Nanobody edits at the surface of UPF0235 protein D7H99_01040

The nanobody covered a patch of this archaeal target formed by several strands, a tryptophan-bearing loop and one face of the C-terminal helix. None of these binders was made or assayed, so all structures and outcomes are predictions.

Target: MTLDGQAILHVKVHPAAKEEGIIGYNEWSGELKIAVKAIAEGGKANKALIHVISKSFNLPKEAVEITTGLKLKSKKVKLSTTDIQQIKDIIERKLA

Starting nanobody: QVQLQESGGGLVQAGGSLRLSCAASGNTFGILLMGWYRQAPGKEREFVASIFLSSFTNYADSVKGRFTISRDNAKNTVYLQMNSLKPEDTAVYYCAVPGDYYDDTGEIYFYWGQGTQVTVSS

Co-folded model of the target and the binder:
């Protein structure tokens, strides 16, 4: 049985930002732009990214997994959730 | 791992209308951006329209006011309503979505449908 409770987000991380959160999207790639306050050093940005995503989508940190990235800033993030529409609704409200 | 199936193409007179559909199936988790592109014979594939989530739309200048992109939030289906069609709209229309991996330069790889032919006669 395949789980329907997963979403894969393509994310571009903006480290060392003054404010954290969902800050935009790339209209050509569909990458979600997420700012973190942490610097891009020693995995600090990755830990901060998980925290921002967990908070933004009301998910436990265990439901947020960075699965791949070809470059430090561009990442795939798996969300374990049964409510994909809620994820989309949250993003739409934050970008509105 | 995403399959795209376009439909709704055909032959139509100038000034007429067509509605294209593209259904995405397979592993469709988190598809936020869906788009339409077209390619006329002897020309490069060009952007037509895109939709991010339910309402963030973008259009090529050549189709603004004539074409409308929309999507069914629940089904990962995108539509292209094409009104006031002109002979220069004749092309194969492709549905596209961002893929689930990146190439060597960090660009997201796109999945493409097989295309549907639109022919506008004068």

Numbering is sequential along each chain and follows no antibody scheme. Residues belong to the binder unless assigned to the target. Each mutant was built on and compared with the incumbent, the best design up to that point.

1. G30T, in CDR1, made the modelled interaction much stronger. Glycine had made no stable contact. Threonine paired its backbone with that of target I8, formed a further hydrogen bond to the I8 backbone, and rested against target L9 and K88. Being β-branched and less flexible, it probably helped CDR1 lie along the target strand. Framework N73 also gained a hydrogen bond to target K88. This mutant became the incumbent.

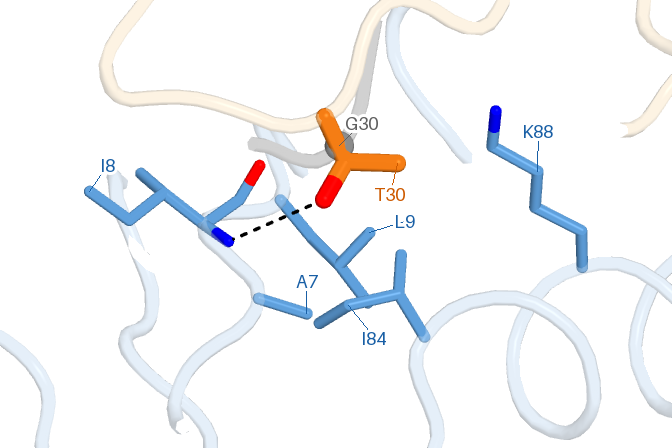
G30T near target I8, L9 and K88, with the old side chain gray, the new one orange and target residues blue. The close-ups each come from a single predicted structure, whose polar contacts are dashed; the description keeps to bonds found in a majority of the models.

2. F52R, in CDR2, was predicted to bind far more weakly. Phenylalanine had lain against target Y25, G30 and L95, a largely nonpolar site where a charged arginine would probably be poorly accommodated. The mutant could not be placed reliably on the target.

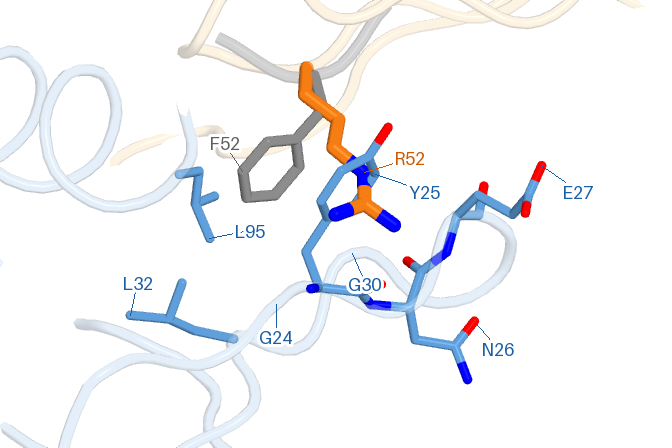
F52R laid onto the earlier pose, near target Y25, G30 and L95.

3. P98A, in CDR3, was greatly inferior by the score. Proline had touched S29 in the target loop, and with alanine no dependable complex emerged. Removing the ring may have loosened the base of CDR3 as well as reducing that contact.

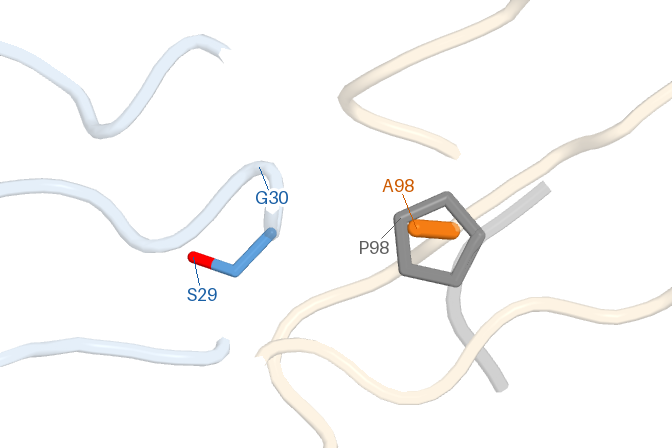
P98A laid onto the earlier pose, beside target S29 and G30.

4. With P98Y, the nanobody was much less likely to bind, by the model. Its position was uncertain, so nothing could be shown to replace the contact with target S29. Tyrosine offered more surface than proline but lacked its backbone constraint.

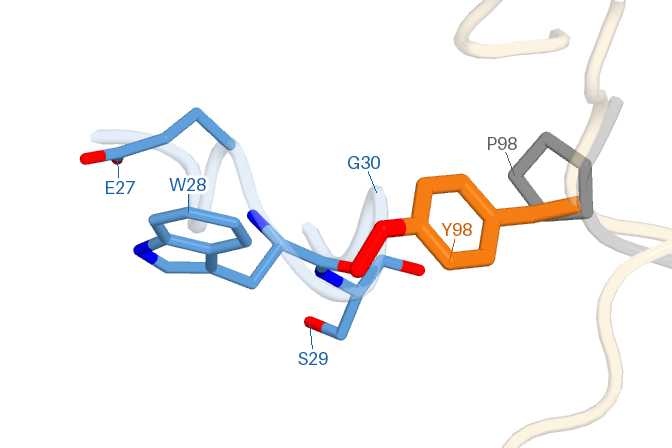
P98Y with target E27, W28, S29 and G30.

5. S50K, in CDR2, was predicted to bind far worse. Serine had only grazed target E27. Although lysine might in principle have paired with that glutamate, no convincing binding mode appeared, perhaps because the long side chain lacked room.

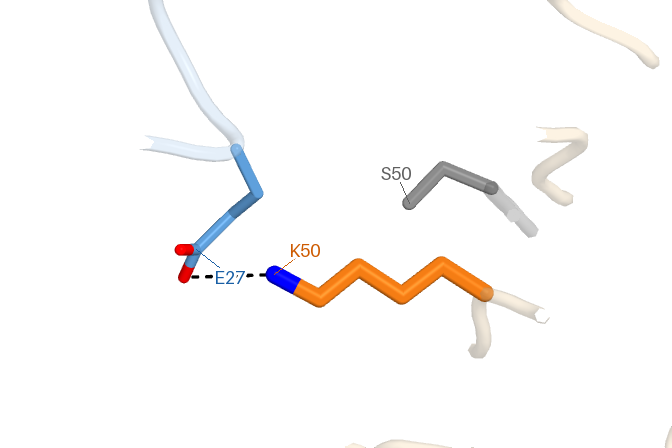
S50K beside target E27.

6. P98V sharply weakened the modelled interaction and left the arrangement beside target S29 unresolved. Valine is close to proline in size, so the losses with small, medium and large replacements suggested that the ring itself mattered.

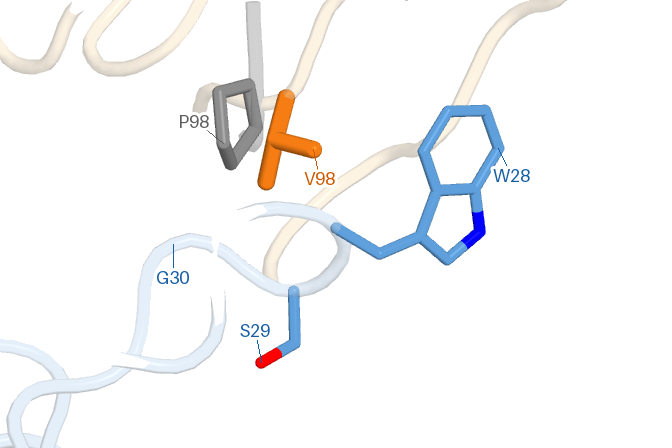
P98V with target W28, S29 and G30.

7. L33P, in CDR1, was inferior by the score. Leucine had reached target W28 and G30, whereas proline met only the glycine. F29 gained backbone pairing with target I8, but T30 lost its additional hydrogen bond there and F56 left target A96. The shorter reach and a shifted CDR1 plausibly contributed.

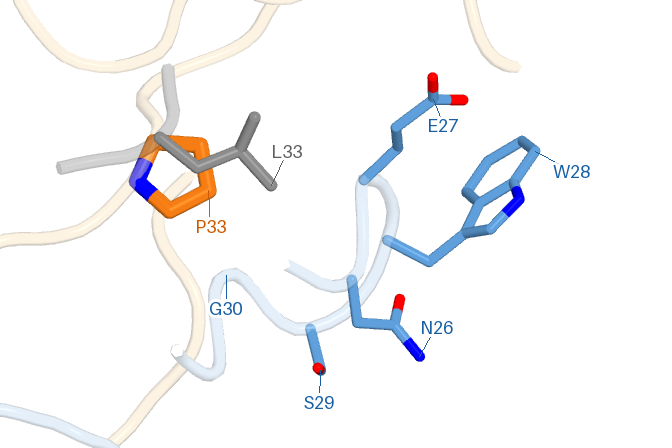
L33P near target W28, S29 and G30.

8. L32I+L33M+F110H, spanning CDR1 and CDR3, was predicted to bind more weakly. Position 32 exchanged faint contacts around target L9 and I91 for one with target M1. M33 extended its reach to target Y25 and E27, and H110 hydrogen-bonded to the backbone of target W28, which phenylalanine had only brushed. However, T30 lost its additional bond to target I8, and S55 its bond to target E92. No single edit could be blamed.

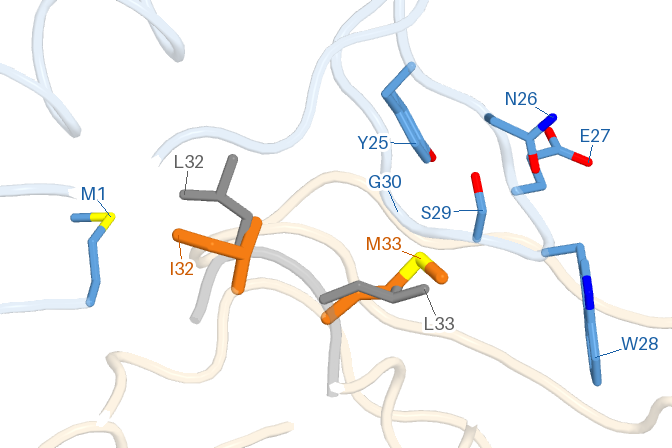
L33M and L32I near target M1, Y25, E27, W28 and G30.

9. S54Y, in CDR2, left the nanobody far less likely to bind, by the model. Serine had hydrogen-bonded to E92 on the target helix, and the mutant yielded no trustworthy complex. Tyrosine carries its hydroxyl beyond a bulky ring, which probably did not fit so close to the helix.

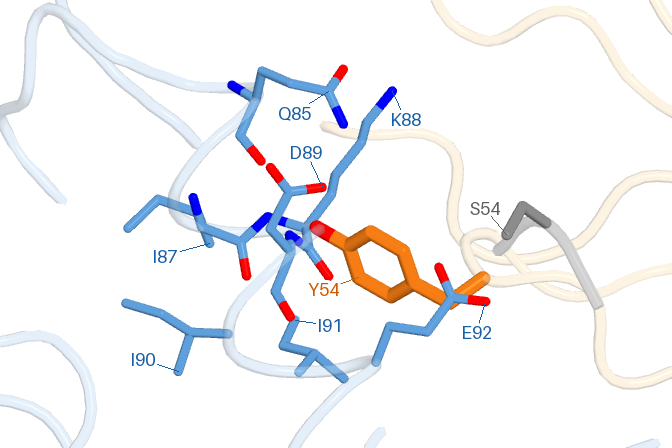
S54Y laid onto the earlier pose, near target K88, I91 and E92.

10. S55T+Y102M+F110Y, in CDR2 and CDR3, was predicted to bind more tightly. T55 kept the serine's hydrogen bond to target E92 and added a backbone bond and close packing there. Y110, bearing a hydroxyl that phenylalanine lacked, bonded to the backbone of target W28. M102 gave up the tyrosine's contacts with target H10, E31 and S74, but neighboring Y101 took over the hydrogen bond to that glutamate. T30 lost its additional bond to target I8 while keeping the backbone pairing. The gain could not be divided among the edits, and all were carried forward in the new incumbent.

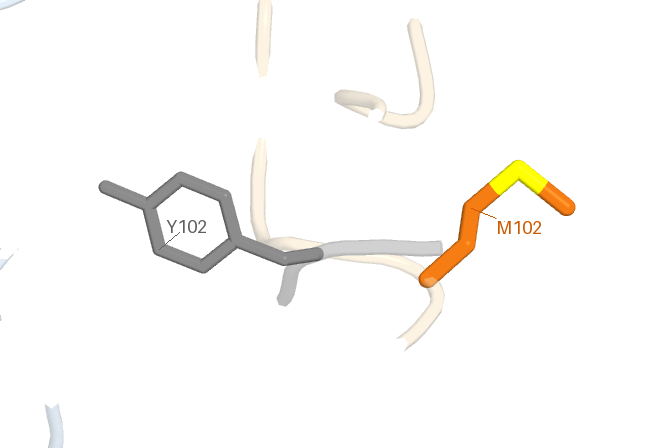
Y102M, with the old binder laid onto the new pose and no target residue close enough to be drawn.

11. F52D+F56W+T105Y was far inferior by the score, and its placement was unreliable. In CDR2, F52 had contacted target Y25, I91 and L95, while F56 had covered target Y25, E92, L95 and A96. T105 in CDR3 had no lasting contact. Aspartate in the nonpolar site was a plausible cause, although the larger tryptophan may also have interfered.

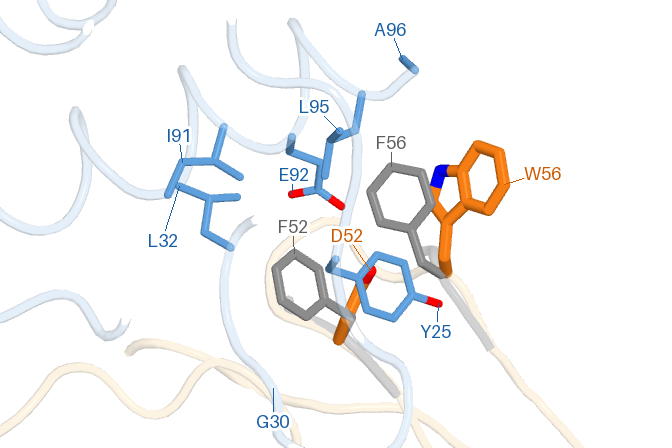
F56W and F52D laid onto the earlier pose, near target Y25, I91, E92 and L95.

12. For F52W+G99T+D104F, the modelled interaction was much weaker, with no credible binding mode. In CDR3, G99 had skimmed target H10 and D104 had been unengaged. Tryptophan preserved aromatic character at 52 but may have been too large for the space beside target Y25, I91 and L95. Replacing glycine could also have strained CDR3.

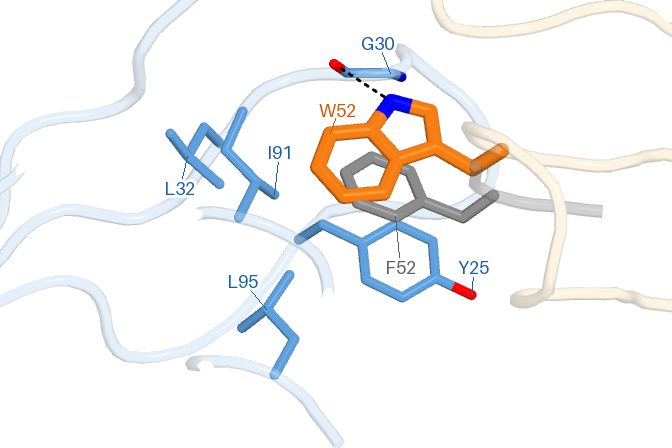
F52W near target Y25, I91 and L95.

13. Y101F, in CDR3, was predicted to bind about as well as the incumbent. The hydrogen bond to target E31 and the contact with target S74 disappeared, and the ring settled against target H10 instead. The hydroxyl thus seemed dispensable, perhaps because the new contact compensated. The incumbent kept Y101.

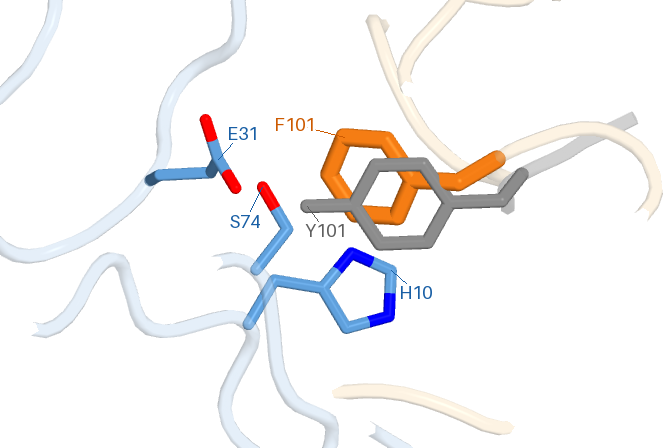
Y101F with target H10, E31 and S74.

14. T30G, restoring the original CDR1 residue, was predicted to bind much more weakly. Backbone pairing with target I8 dwindled to a faint touch, and the contacts with target L9 and K88 vanished. F52 also drew away from target I91. The reversal supported the view that threonine anchored CDR1 to the strand.

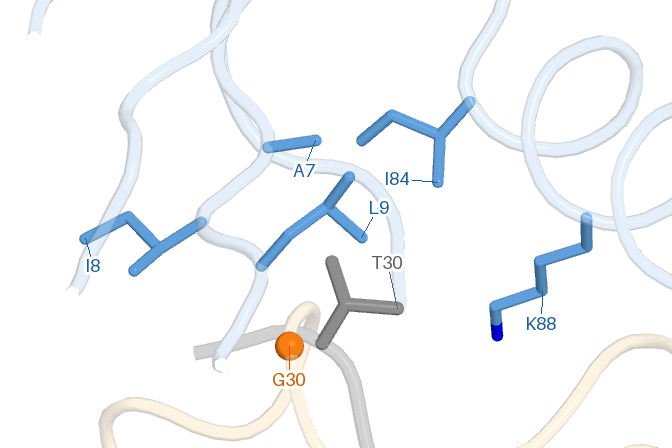
T30G near target I8, L9 and K88.

15. L33V+Y101Q+D104P was far less likely to bind, by the model. V33 retained target E27 and G30 but, like proline earlier, no longer reached target W28. Q101 held neither of the tyrosine's contacts with target E31 and S74, and P104 merely brushed target L72. Shortening residue 33 and removing the ring at 101 could both have contributed.

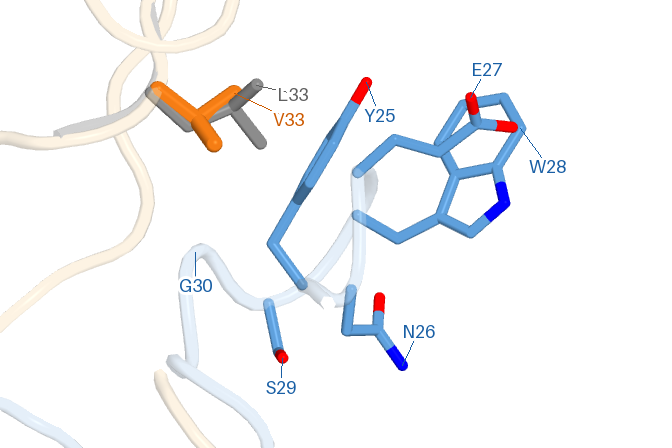
L33V near target E27, W28 and G30.

16. L32I by itself, in CDR1, was predicted to bind far worse. Both isomers touched the target only lightly, near its I91. Next door, however, T30 lost its backbone pairing with target I8 and its contact with target L9, and L33 left target E27. Residue 32 therefore appeared to act indirectly, through the shape of CDR1.

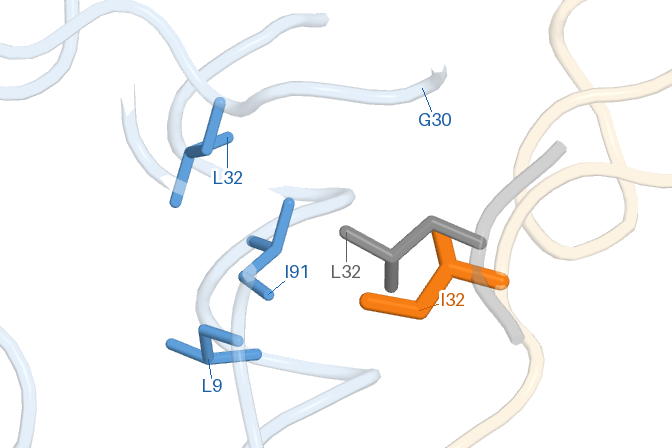
L32I near target L9, G30, L32 and I91.

17. F52V+Y101F+D104Y greatly weakened the modelled interaction, and its contacts could not be established. Y101F alone had been neutral, and D104 had no persistent target contact. Suspicion fell mainly on valine, which was nonpolar but probably too short to span target Y25, I91 and L95.

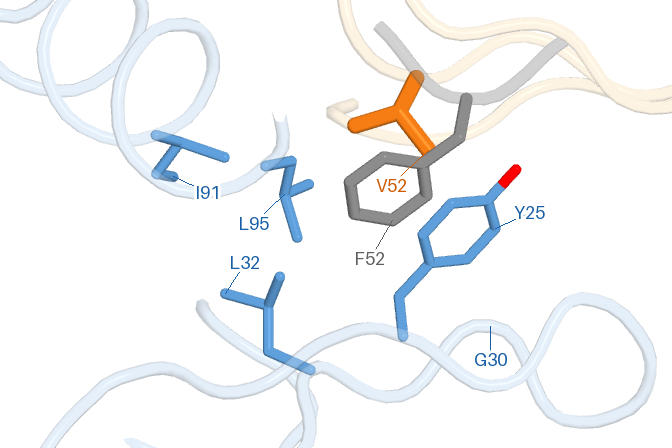
F52V near target Y25, I91 and L95.

18. L32F+G99L+D104Y was inferior by the score. F32 made firmer contact than leucine, nestling against target L9, K88 and I91, but T30 lost target L9 and F52 lost target I91. Neither L99 nor Y104 engaged the target. The new ring may have displaced its neighbors, though the CDR3 edits could have shared responsibility.

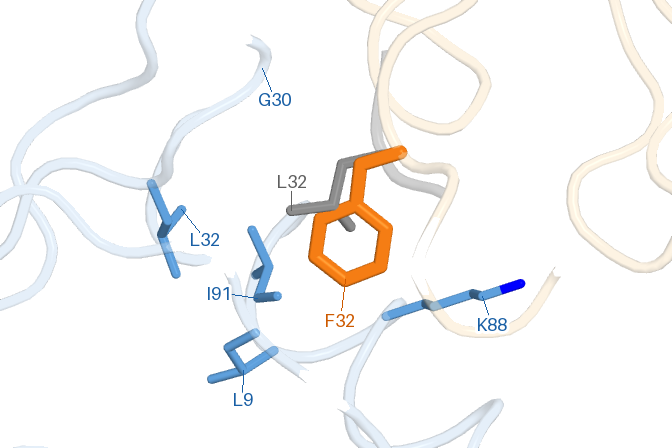
L32F near target L9, K88 and I91.

19. I31L+F52G+Y110R was predicted to bind far more weakly and produced no well-defined complex. I31 in CDR1 had made no consistent contact. Glycine removed the ring facing target Y25, I91 and L95, while arginine replaced the tyrosine bonded to the backbone of target W28. Emptying the nonpolar site was a likely cause, but was not tested alone.

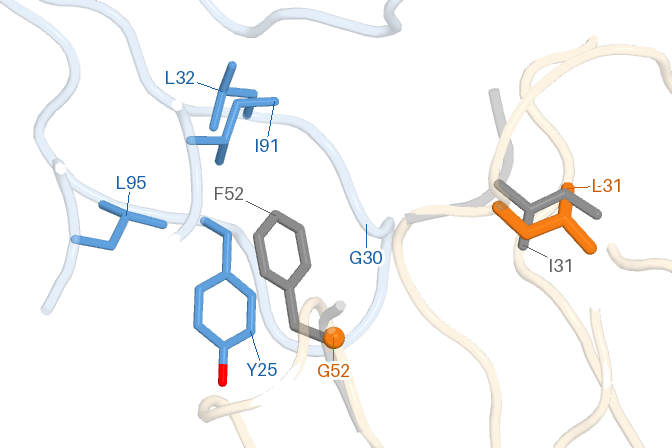
F52G and I31L laid onto the earlier pose, near target Y25, I91 and L95.

The best design was the incumbent from mutant 10, carrying G30T+S55T+Y102M+F110Y. It was predicted to bind far better than the starting nanobody, and its interface was modelled with confidence.

Final nanobody: QVQLQESGGGLVQAGGSLRLSCAASGNTFTILLMGWYRQAPGKEREFVASIFLSTFTNYADSVKGRFTISRDNAKNTVYLQMNSLKPEDTAVYYCAVPGDYMDDTGEIYYYWGQGTQVTVSS

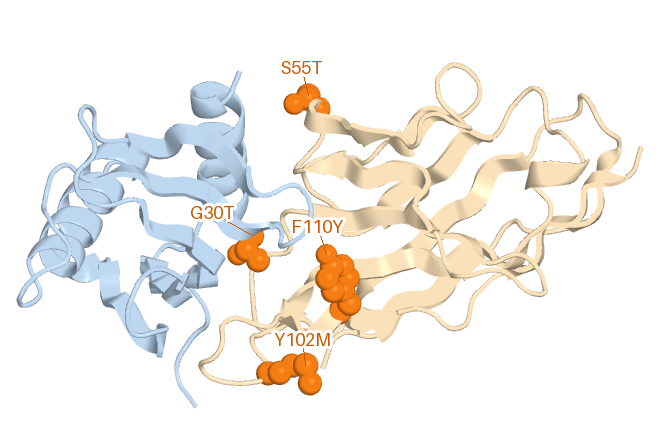
The final complex, with the target pale blue, the binder pale orange and side chains that differ from the start as orange spheres.

Overall, the predictions favored threonine at 30, pairing with the target strand at I8, supported by leucine at 32. They favored phenylalanine at 52 against target Y25, I91 and L95, flanked by the nonpolar L53 and F56, and small hydroxyl side chains at 54 and 55 for target E92. The target loop from E27 to G30 was best met by leucine at 33 and proline at 98, with Y110 bonding to its backbone, although that edit was never isolated. Either tyrosine or phenylalanine served at 101. The predictions argued against glycine at 30, isoleucine at 32, shorter side chains at 33, lysine at 50, bulk at 54 and replacement of P98. Every mutant lacking F52 also fared much worse, though only arginine was tried there alone.